Engineer: The target is a Streptomyces sp. BA2 protein containing a tetracyclin repressor-like C-terminal domain: MEALLRGLFGSPRFGRALIGLIADSHHHVDLAQGMQEVLFQPRIDDGRARLAKAREAGQLHADADLGLAVELLYGPVYYRLLLHQGGLHSPAELETLVDHALRALAPDTTLE

The starting binder is a nanobody: EVQLVESGGGLVQAGGSLRLSCVASGITIGKTLMAWYRQPPGNERDWVATIVKRYIDYADSVKGRFTVSRDNAKNTLYLQMNSLEPEDTATYYCWDLQNDIWGQGTLVTVSS

Here is the predicted structure of the unmutated complex.
Amino acid sequence: MEALLRGLFGSPRFGRALIGLIADSHHHVDLAQGMQEVLFQPRIDDGRARLAKAREAGQLHADADLGLAVELLYGPVYYRLLLHQGGLHSPAELETLVDHALRALAPDTTLE
Amino acid sequence: EVQLVESGGGLVQAGGSLRLSCVASGITIGKTLMAWYRQPPGNERDWVATIVKRYIDYADSVKGRFTVSRDNAKNTLYLQMNSLEPEDTATYYCWDLQNDIWGQGTLVTVSS
């Protein structure tokens, strides 16, 4: 999970390029489709597969929505990027993000 | 391992043309988000063009003069540069945005 998140934060040049492309994609169907196919969907699929294994292992509640679970991991990354609040560049910050997301998805029995 | 190797740079007179190549290995260029950047002497790298699937976009300074294309069979990205101006003098790089991998660059010098 951390390696996938680290790829999104590579450098300021990468982040700036990505935000510009996201903005343009709202006006260009071919760009939106291309970005979904080559950039977003492969990362979403990989994240879902990893979270599915975690759910099978009992690390997430059995009814966890894997689509929303992926969004919980990627959302803070994009939030900071879009709002110019700095990236999650350190391994420690990424590790904390993953930990918080997994705790939010943990089985209810661990909360008693 | 991803590798990108640019070639085709050289010295050309203003008004002339050059064709740059970027040969990729470790990725399939038809399934990646690729870009051309250039670094003028003593300056930062500037965006030139982006290609993903059918979508291609260009910086305003090169629109109408530069054309991106790709040959999937040779796994090669091209930059056709026409009507070259001294301001186009730079080291040209191809970039795999998804993996944050740059080529070594190829120098283009346009003399007046």

How does it sit?

Analyst: Structures and outcomes here are computed, not measured, so real binding may differ. Numbering runs sequentially along each chain, without an antibody scheme.

The site is mostly helical. Binder Leu33 in CDR1 rests on target Leu21. In CDR2, Val52, Lys53 and Tyr55 lie along the target from His28 to Val38, while binder Asp57 sits near the like charge of target Asp24. In CDR3, Trp95 and Leu97 meet target Phe14, and Gln98 reaches target Val38 and Leu39.

Engineer: What happens with arginine in place of Leu33, which touches target Leu21?

Analyst: The design is disfavored by the calculation and has no reliable pose. A charge probably suits this nonpolar patch poorly.

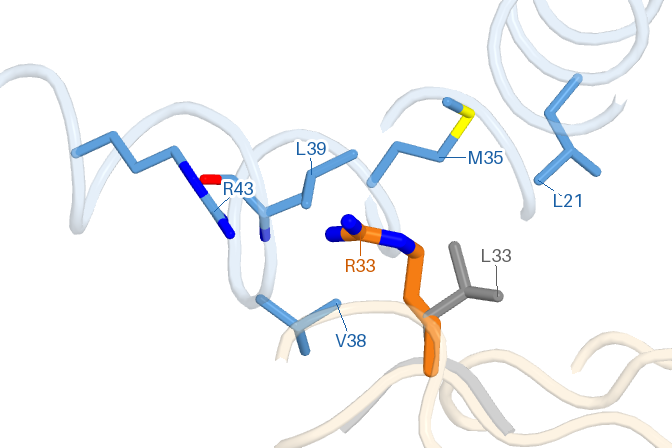
Arginine (orange) in place of Leu33 (gray), laid onto the earlier pose, with target Leu21, Met35 and Val38 (blue). Here and below, any dashes link polar atoms that lie close in one sampled model; the text counts only contacts that most of the models share.

Engineer: And valine in place of Ile29, a CDR1 residue with no lasting target contact?

Analyst: It comes out ahead in the prediction and becomes the incumbent, the design that further mutations build on. Valine makes no lasting contact either, so contacts don't explain the gain.

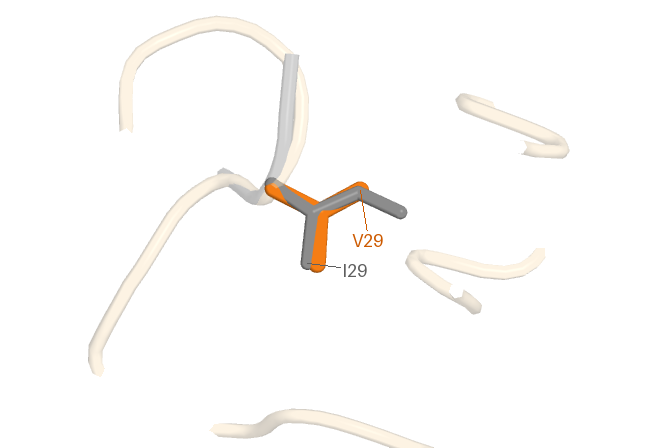
Valine in place of Ile29, with no target residue close enough to draw.

Engineer: Binder Lys53 touches target Gly34 and Val38 and forms a salt bridge with Glu37. What about isoleucine there?

Analyst: Predicted binding is about level, and the incumbent stays. Isoleucine touches the same residues without the salt bridge, suggesting that the charge is dispensable.

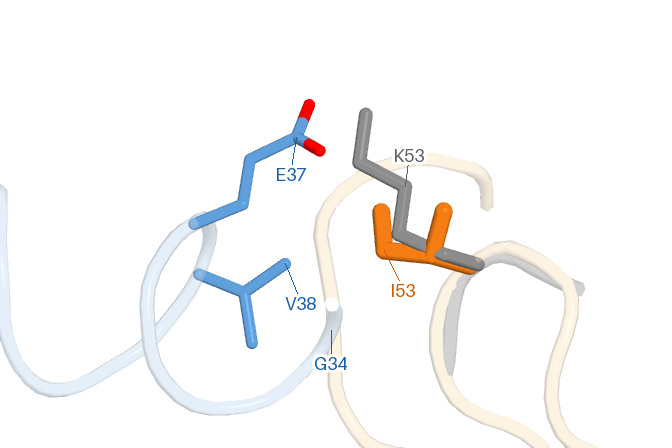
Isoleucine in place of Lys53, with target Gly34, Glu37 and Val38.

Engineer: How about glutamate in place of Leu33, against target Leu21?

Analyst: Predicted binding is far weaker, with no dependable pose. Burying a carboxylate among nonpolar side chains is probably costly.

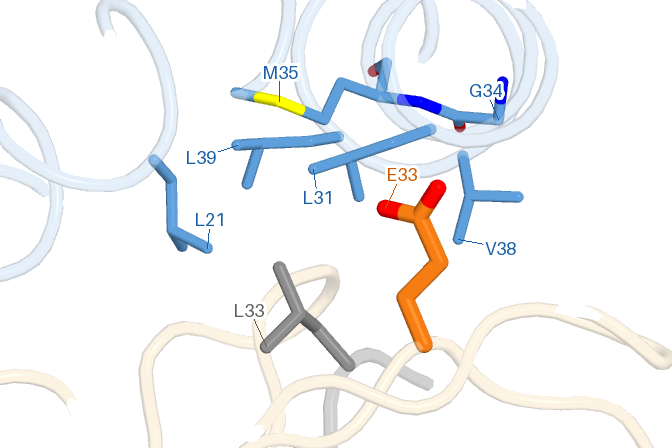
Glutamate in place of Leu33, with target Leu21, Met35 and Val38.

Engineer: And arginine in place of Leu33 at that same contact, now with binder Val29 present?

Analyst: It falls far behind the incumbent in the prediction, again without a settled pose. The patch seems to reject either charge.

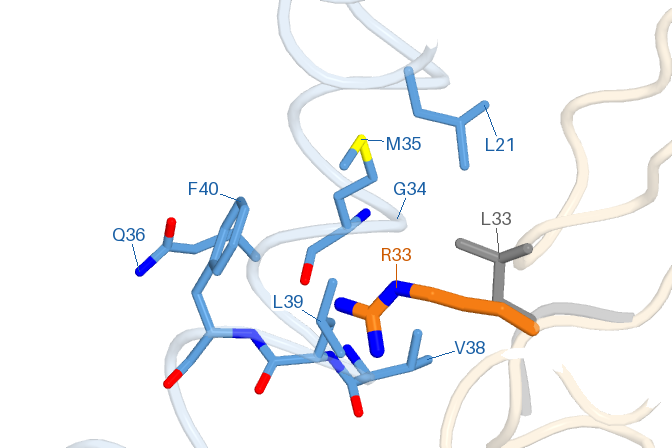
Arginine in place of Leu33, laid onto the earlier pose, with target Leu21, Met35 and Leu39.

Engineer: Binder Tyr55 lies against target His28, Asp30 and Leu31. What does histidine do there?

Analyst: It is predicted to destabilize the complex greatly, leaving the placement uncertain. The smaller, more polar ring may not cover that surface as tyrosine does.

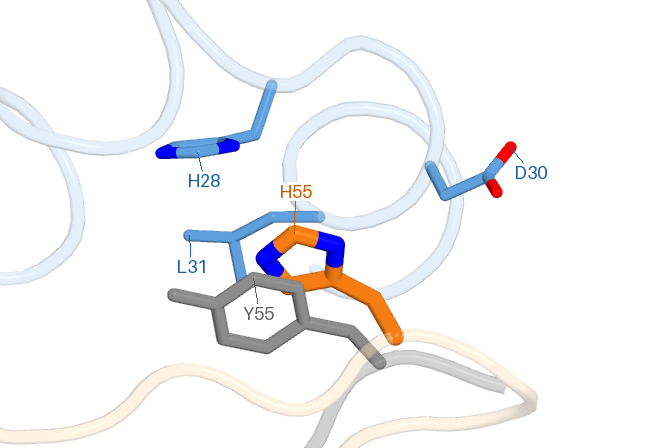
Histidine in place of Tyr55, with target His28, Asp30 and Leu31.

Engineer: What about serine in place of Lys53, the partner of target Glu37?

Analyst: The prediction is essentially unchanged, so lysine stays. Serine hydrogen-bonds to target Glu37. Elsewhere, binder Val52 trades target Val38 for Leu31 and Met35, and binder Trp95 loses target Phe14. Such gains and losses may cancel.

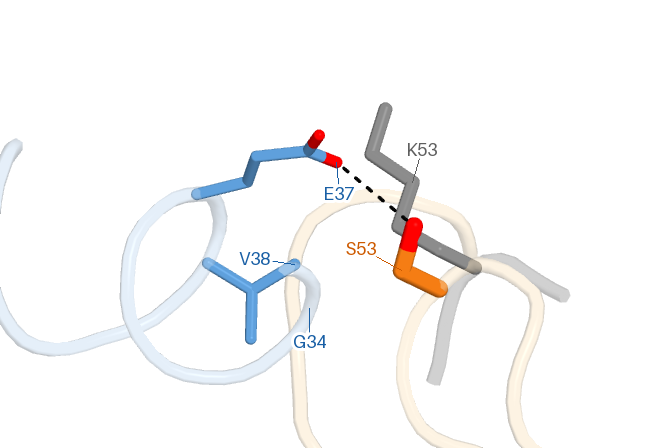
Serine in place of Lys53, with target Gly34, Glu37 and Val38.

Engineer: Binder Gln98 touches target Val38 and Leu39, hydrogen-bonding to the Val38 backbone and, through its own backbone, to target Arg43. What about asparagine in its place?

Analyst: The design is favored by the calculation and becomes the incumbent. Asparagine keeps those hydrogen bonds and the Leu39 contact. Binder Leu97 now reaches target Leu39, while binder Asp100 touches target Phe14 and bonds to the backbone of target Ser11. The shorter amide may let CDR3 settle closer.

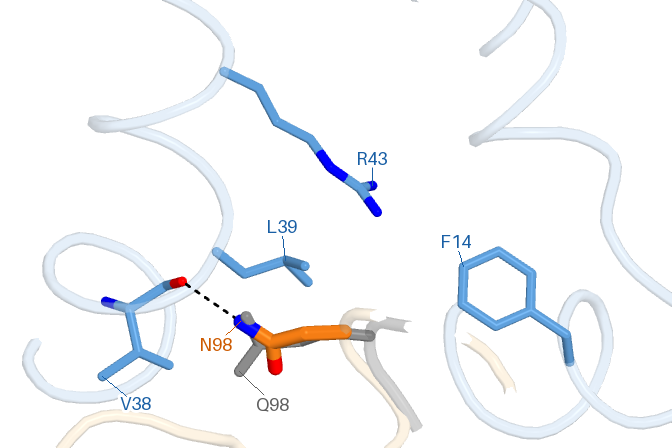
Asparagine in place of Gln98, with target Val38, Leu39 and Arg43.

Engineer: And phenylalanine in place of Val52, which rests on target Gly34 and Val38?

Analyst: The calculation strongly disfavors it and gives no trustworthy pose. A ring probably cannot fit so close to the helix.

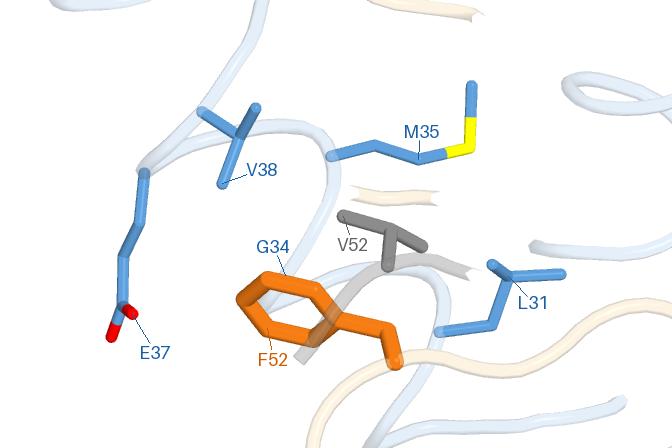
Phenylalanine in place of Val52, with target Leu31, Gly34 and Val38.

Engineer: What about isoleucine in place of Leu33, beside target Leu21?

Analyst: Predicted binding is stronger, making this the incumbent. Isoleucine keeps target Leu21 and adds Val38 and Leu39. Binder Val52 shifts from target Val38 to Leu31 and Met35, and binder Leu97 loses target Leu39. Branching nearer the backbone seems to fit this nonpolar patch better.

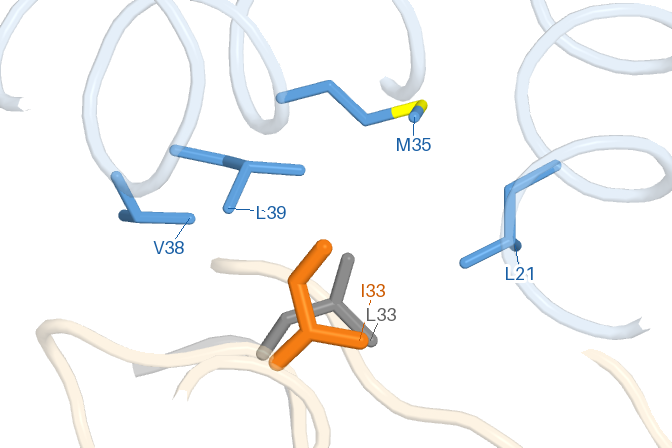
Isoleucine in place of Leu33, with target Leu21, Val38 and Leu39.

Engineer: Binder Asp100 in CDR3 now hydrogen-bonds to the backbone and side chain of target Ser11. How does isoleucine fare there?

Analyst: It comes out behind in the prediction. Isoleucine touches target Phe14, which apparently doesn't repay the lost hydrogen bonds.

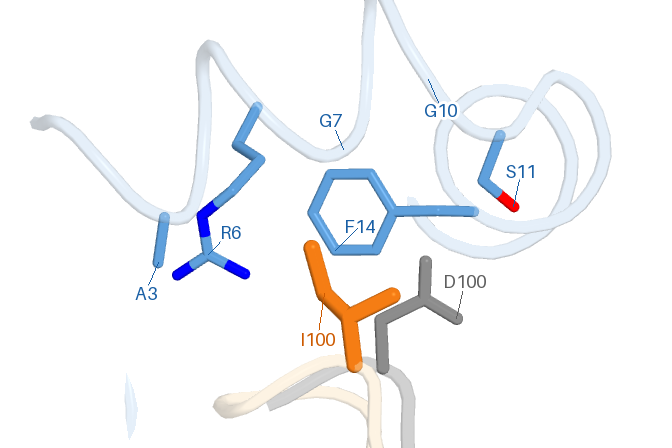
Isoleucine in place of Asp100, with target Ser11 and Phe14.

Engineer: And asparagine in place of Val52, which now meets target Leu31, Gly34 and Met35?

Analyst: Predicted binding is much weaker, and no clear pose emerges. The amide likely gives up water without finding good polar partners.

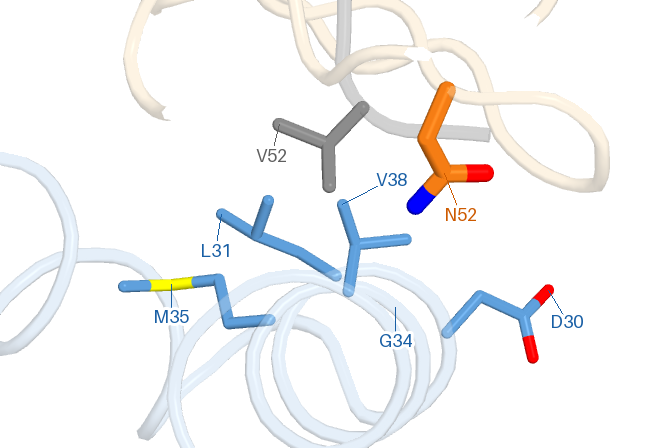
Asparagine in place of Val52, with target Leu31, Gly34 and Met35.

Engineer: What about proline in place of Val52, on that same surface?

Analyst: It is heavily disfavored by the calculation, with the pose unresolved. Although nonpolar, proline restricts the backbone and removes its amide hydrogen, which may distort CDR2.

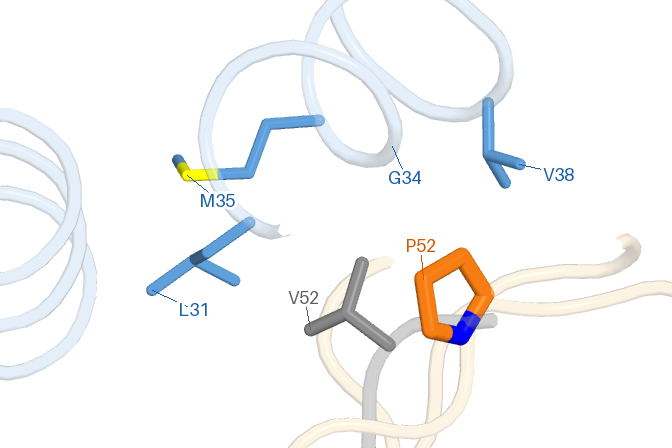
Proline in place of Val52, with target Leu31, Gly34 and Met35.

Engineer: And leucine in place of Asp100, the partner of target Ser11?

Analyst: This mutation is predicted to destabilize the complex. Leucine meets target Gly7 and Phe14 but, like isoleucine, loses the Ser11 bonds, which seem to matter more.

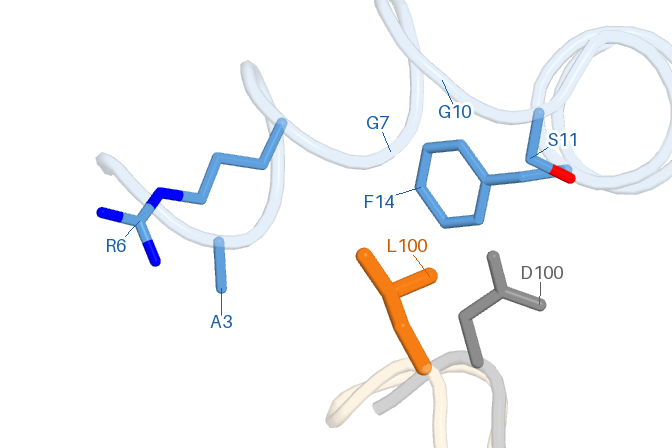
Leucine in place of Asp100, with target Gly7, Ser11 and Phe14.

Engineer: Binder Leu97 touches target Phe14. What does phenylalanine do in its place?

Analyst: It roughly ties in the prediction, so leucine stays. The ring reaches target Phe14, Ala17, Leu18, Leu21 and Leu39, yet the wider contact brings no evident gain.

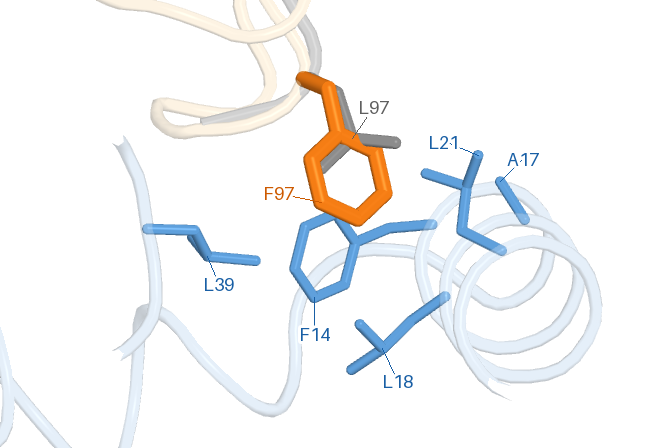
Phenylalanine in place of Leu97, with target Phe14, Leu18 and Leu21.

Engineer: What about asparagine in place of Lys31, a CDR1 residue that grazes target Val38?

Analyst: Predicted binding holds about steady, and the incumbent remains. Asparagine only brushes the same residue, probably too lightly to matter.

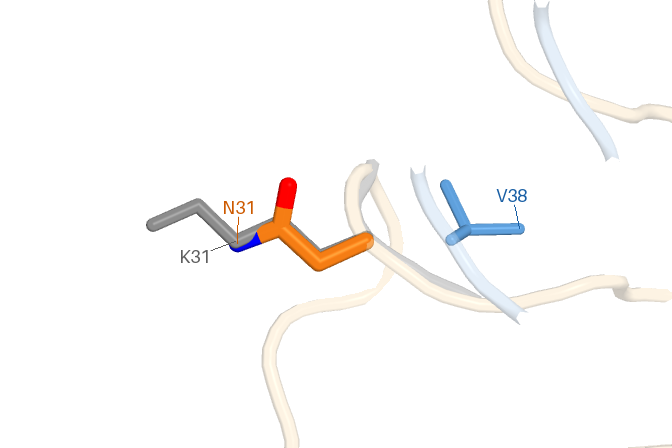
Asparagine in place of Lys31, with target Val38.

Engineer: And phenylalanine in place of Gly30, which also skims target Val38?

Analyst: The calculation has no real preference, so glycine stays. Even this large ring hardly reaches target Val38, suggesting a position on the fringe of the interface.

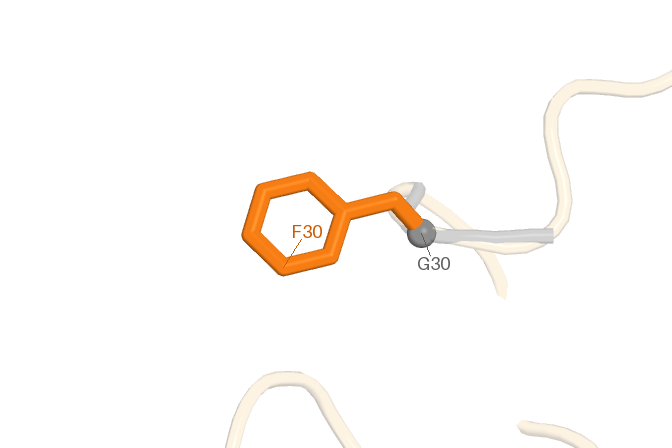
Phenylalanine in place of Gly30, with no target residue close enough to draw.

Engineer: Binder Trp95 covers target Arg13, Phe14 and Ala17. What about phenylalanine there?

Analyst: Predicted binding is weaker. Phenylalanine holds no consistent contact. Despite some new contacts elsewhere, binder Leu97 loses target Phe14, binder Trp102 loses target Arg13, and binder Asp100 loses its bond to the target Ser11 side chain. Tryptophan's larger ring may help position these neighbors.

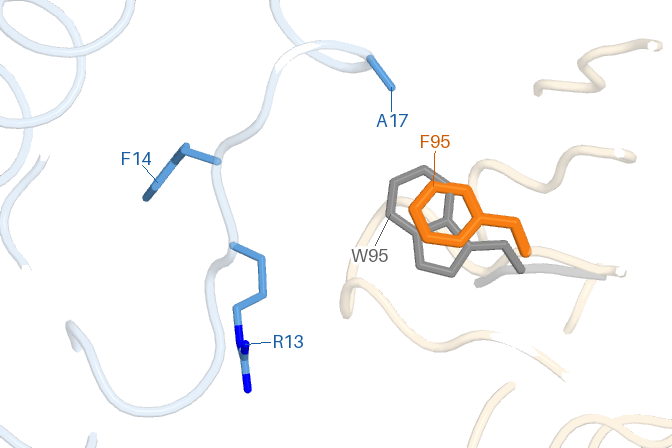
Phenylalanine in place of Trp95, with target Arg13, Phe14 and Ala17.

Engineer: Which design is best overall?

Analyst: The one with valine in place of Ile29, isoleucine in place of Leu33 and asparagine in place of Gln98. It comes out far ahead of the start in the prediction, with moderate confidence in the modelled interface.

Its sequence is: EVQLVESGGGLVQAGGSLRLSCVASGITVGKTIMAWYRQPPGNERDWVATIVKRYIDYADSVKGRFTVSRDNAKNTLYLQMNSLEPEDTATYYCWDLNNDIWGQGTLVTVSS

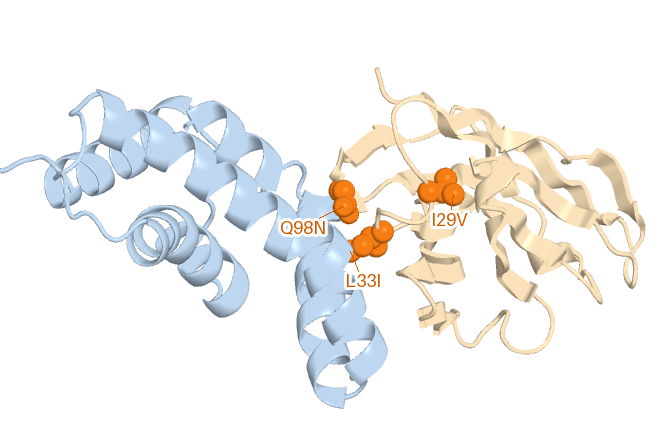
The final complex, with the target pale blue, the binder pale orange and the mutated side chains as orange spheres.

Engineer: What does this target want from a binder?

Analyst: The predictions favor well-fitted nonpolar side chains against its helices: binder Ile33 on target Leu21, Val38 and Leu39, and compact binder Val52 over target Leu31, Gly34 and Met35. They favor large aromatics at binder Tyr55 and Trp95, and short polar side chains in CDR3, with Asn98 bonding to the target Val38 backbone and Asp100 to target Ser11. Binder Val29 is preferred for no visible reason, while binder positions 30, 31, 53 and 97 tolerate the mutations tried.

On the binder, the predictions argue against charge at 33, against bulk, polarity or proline at 52, against smaller rings at 55 and 95, and against trading the hydrogen bonds at 100 for nonpolar contact.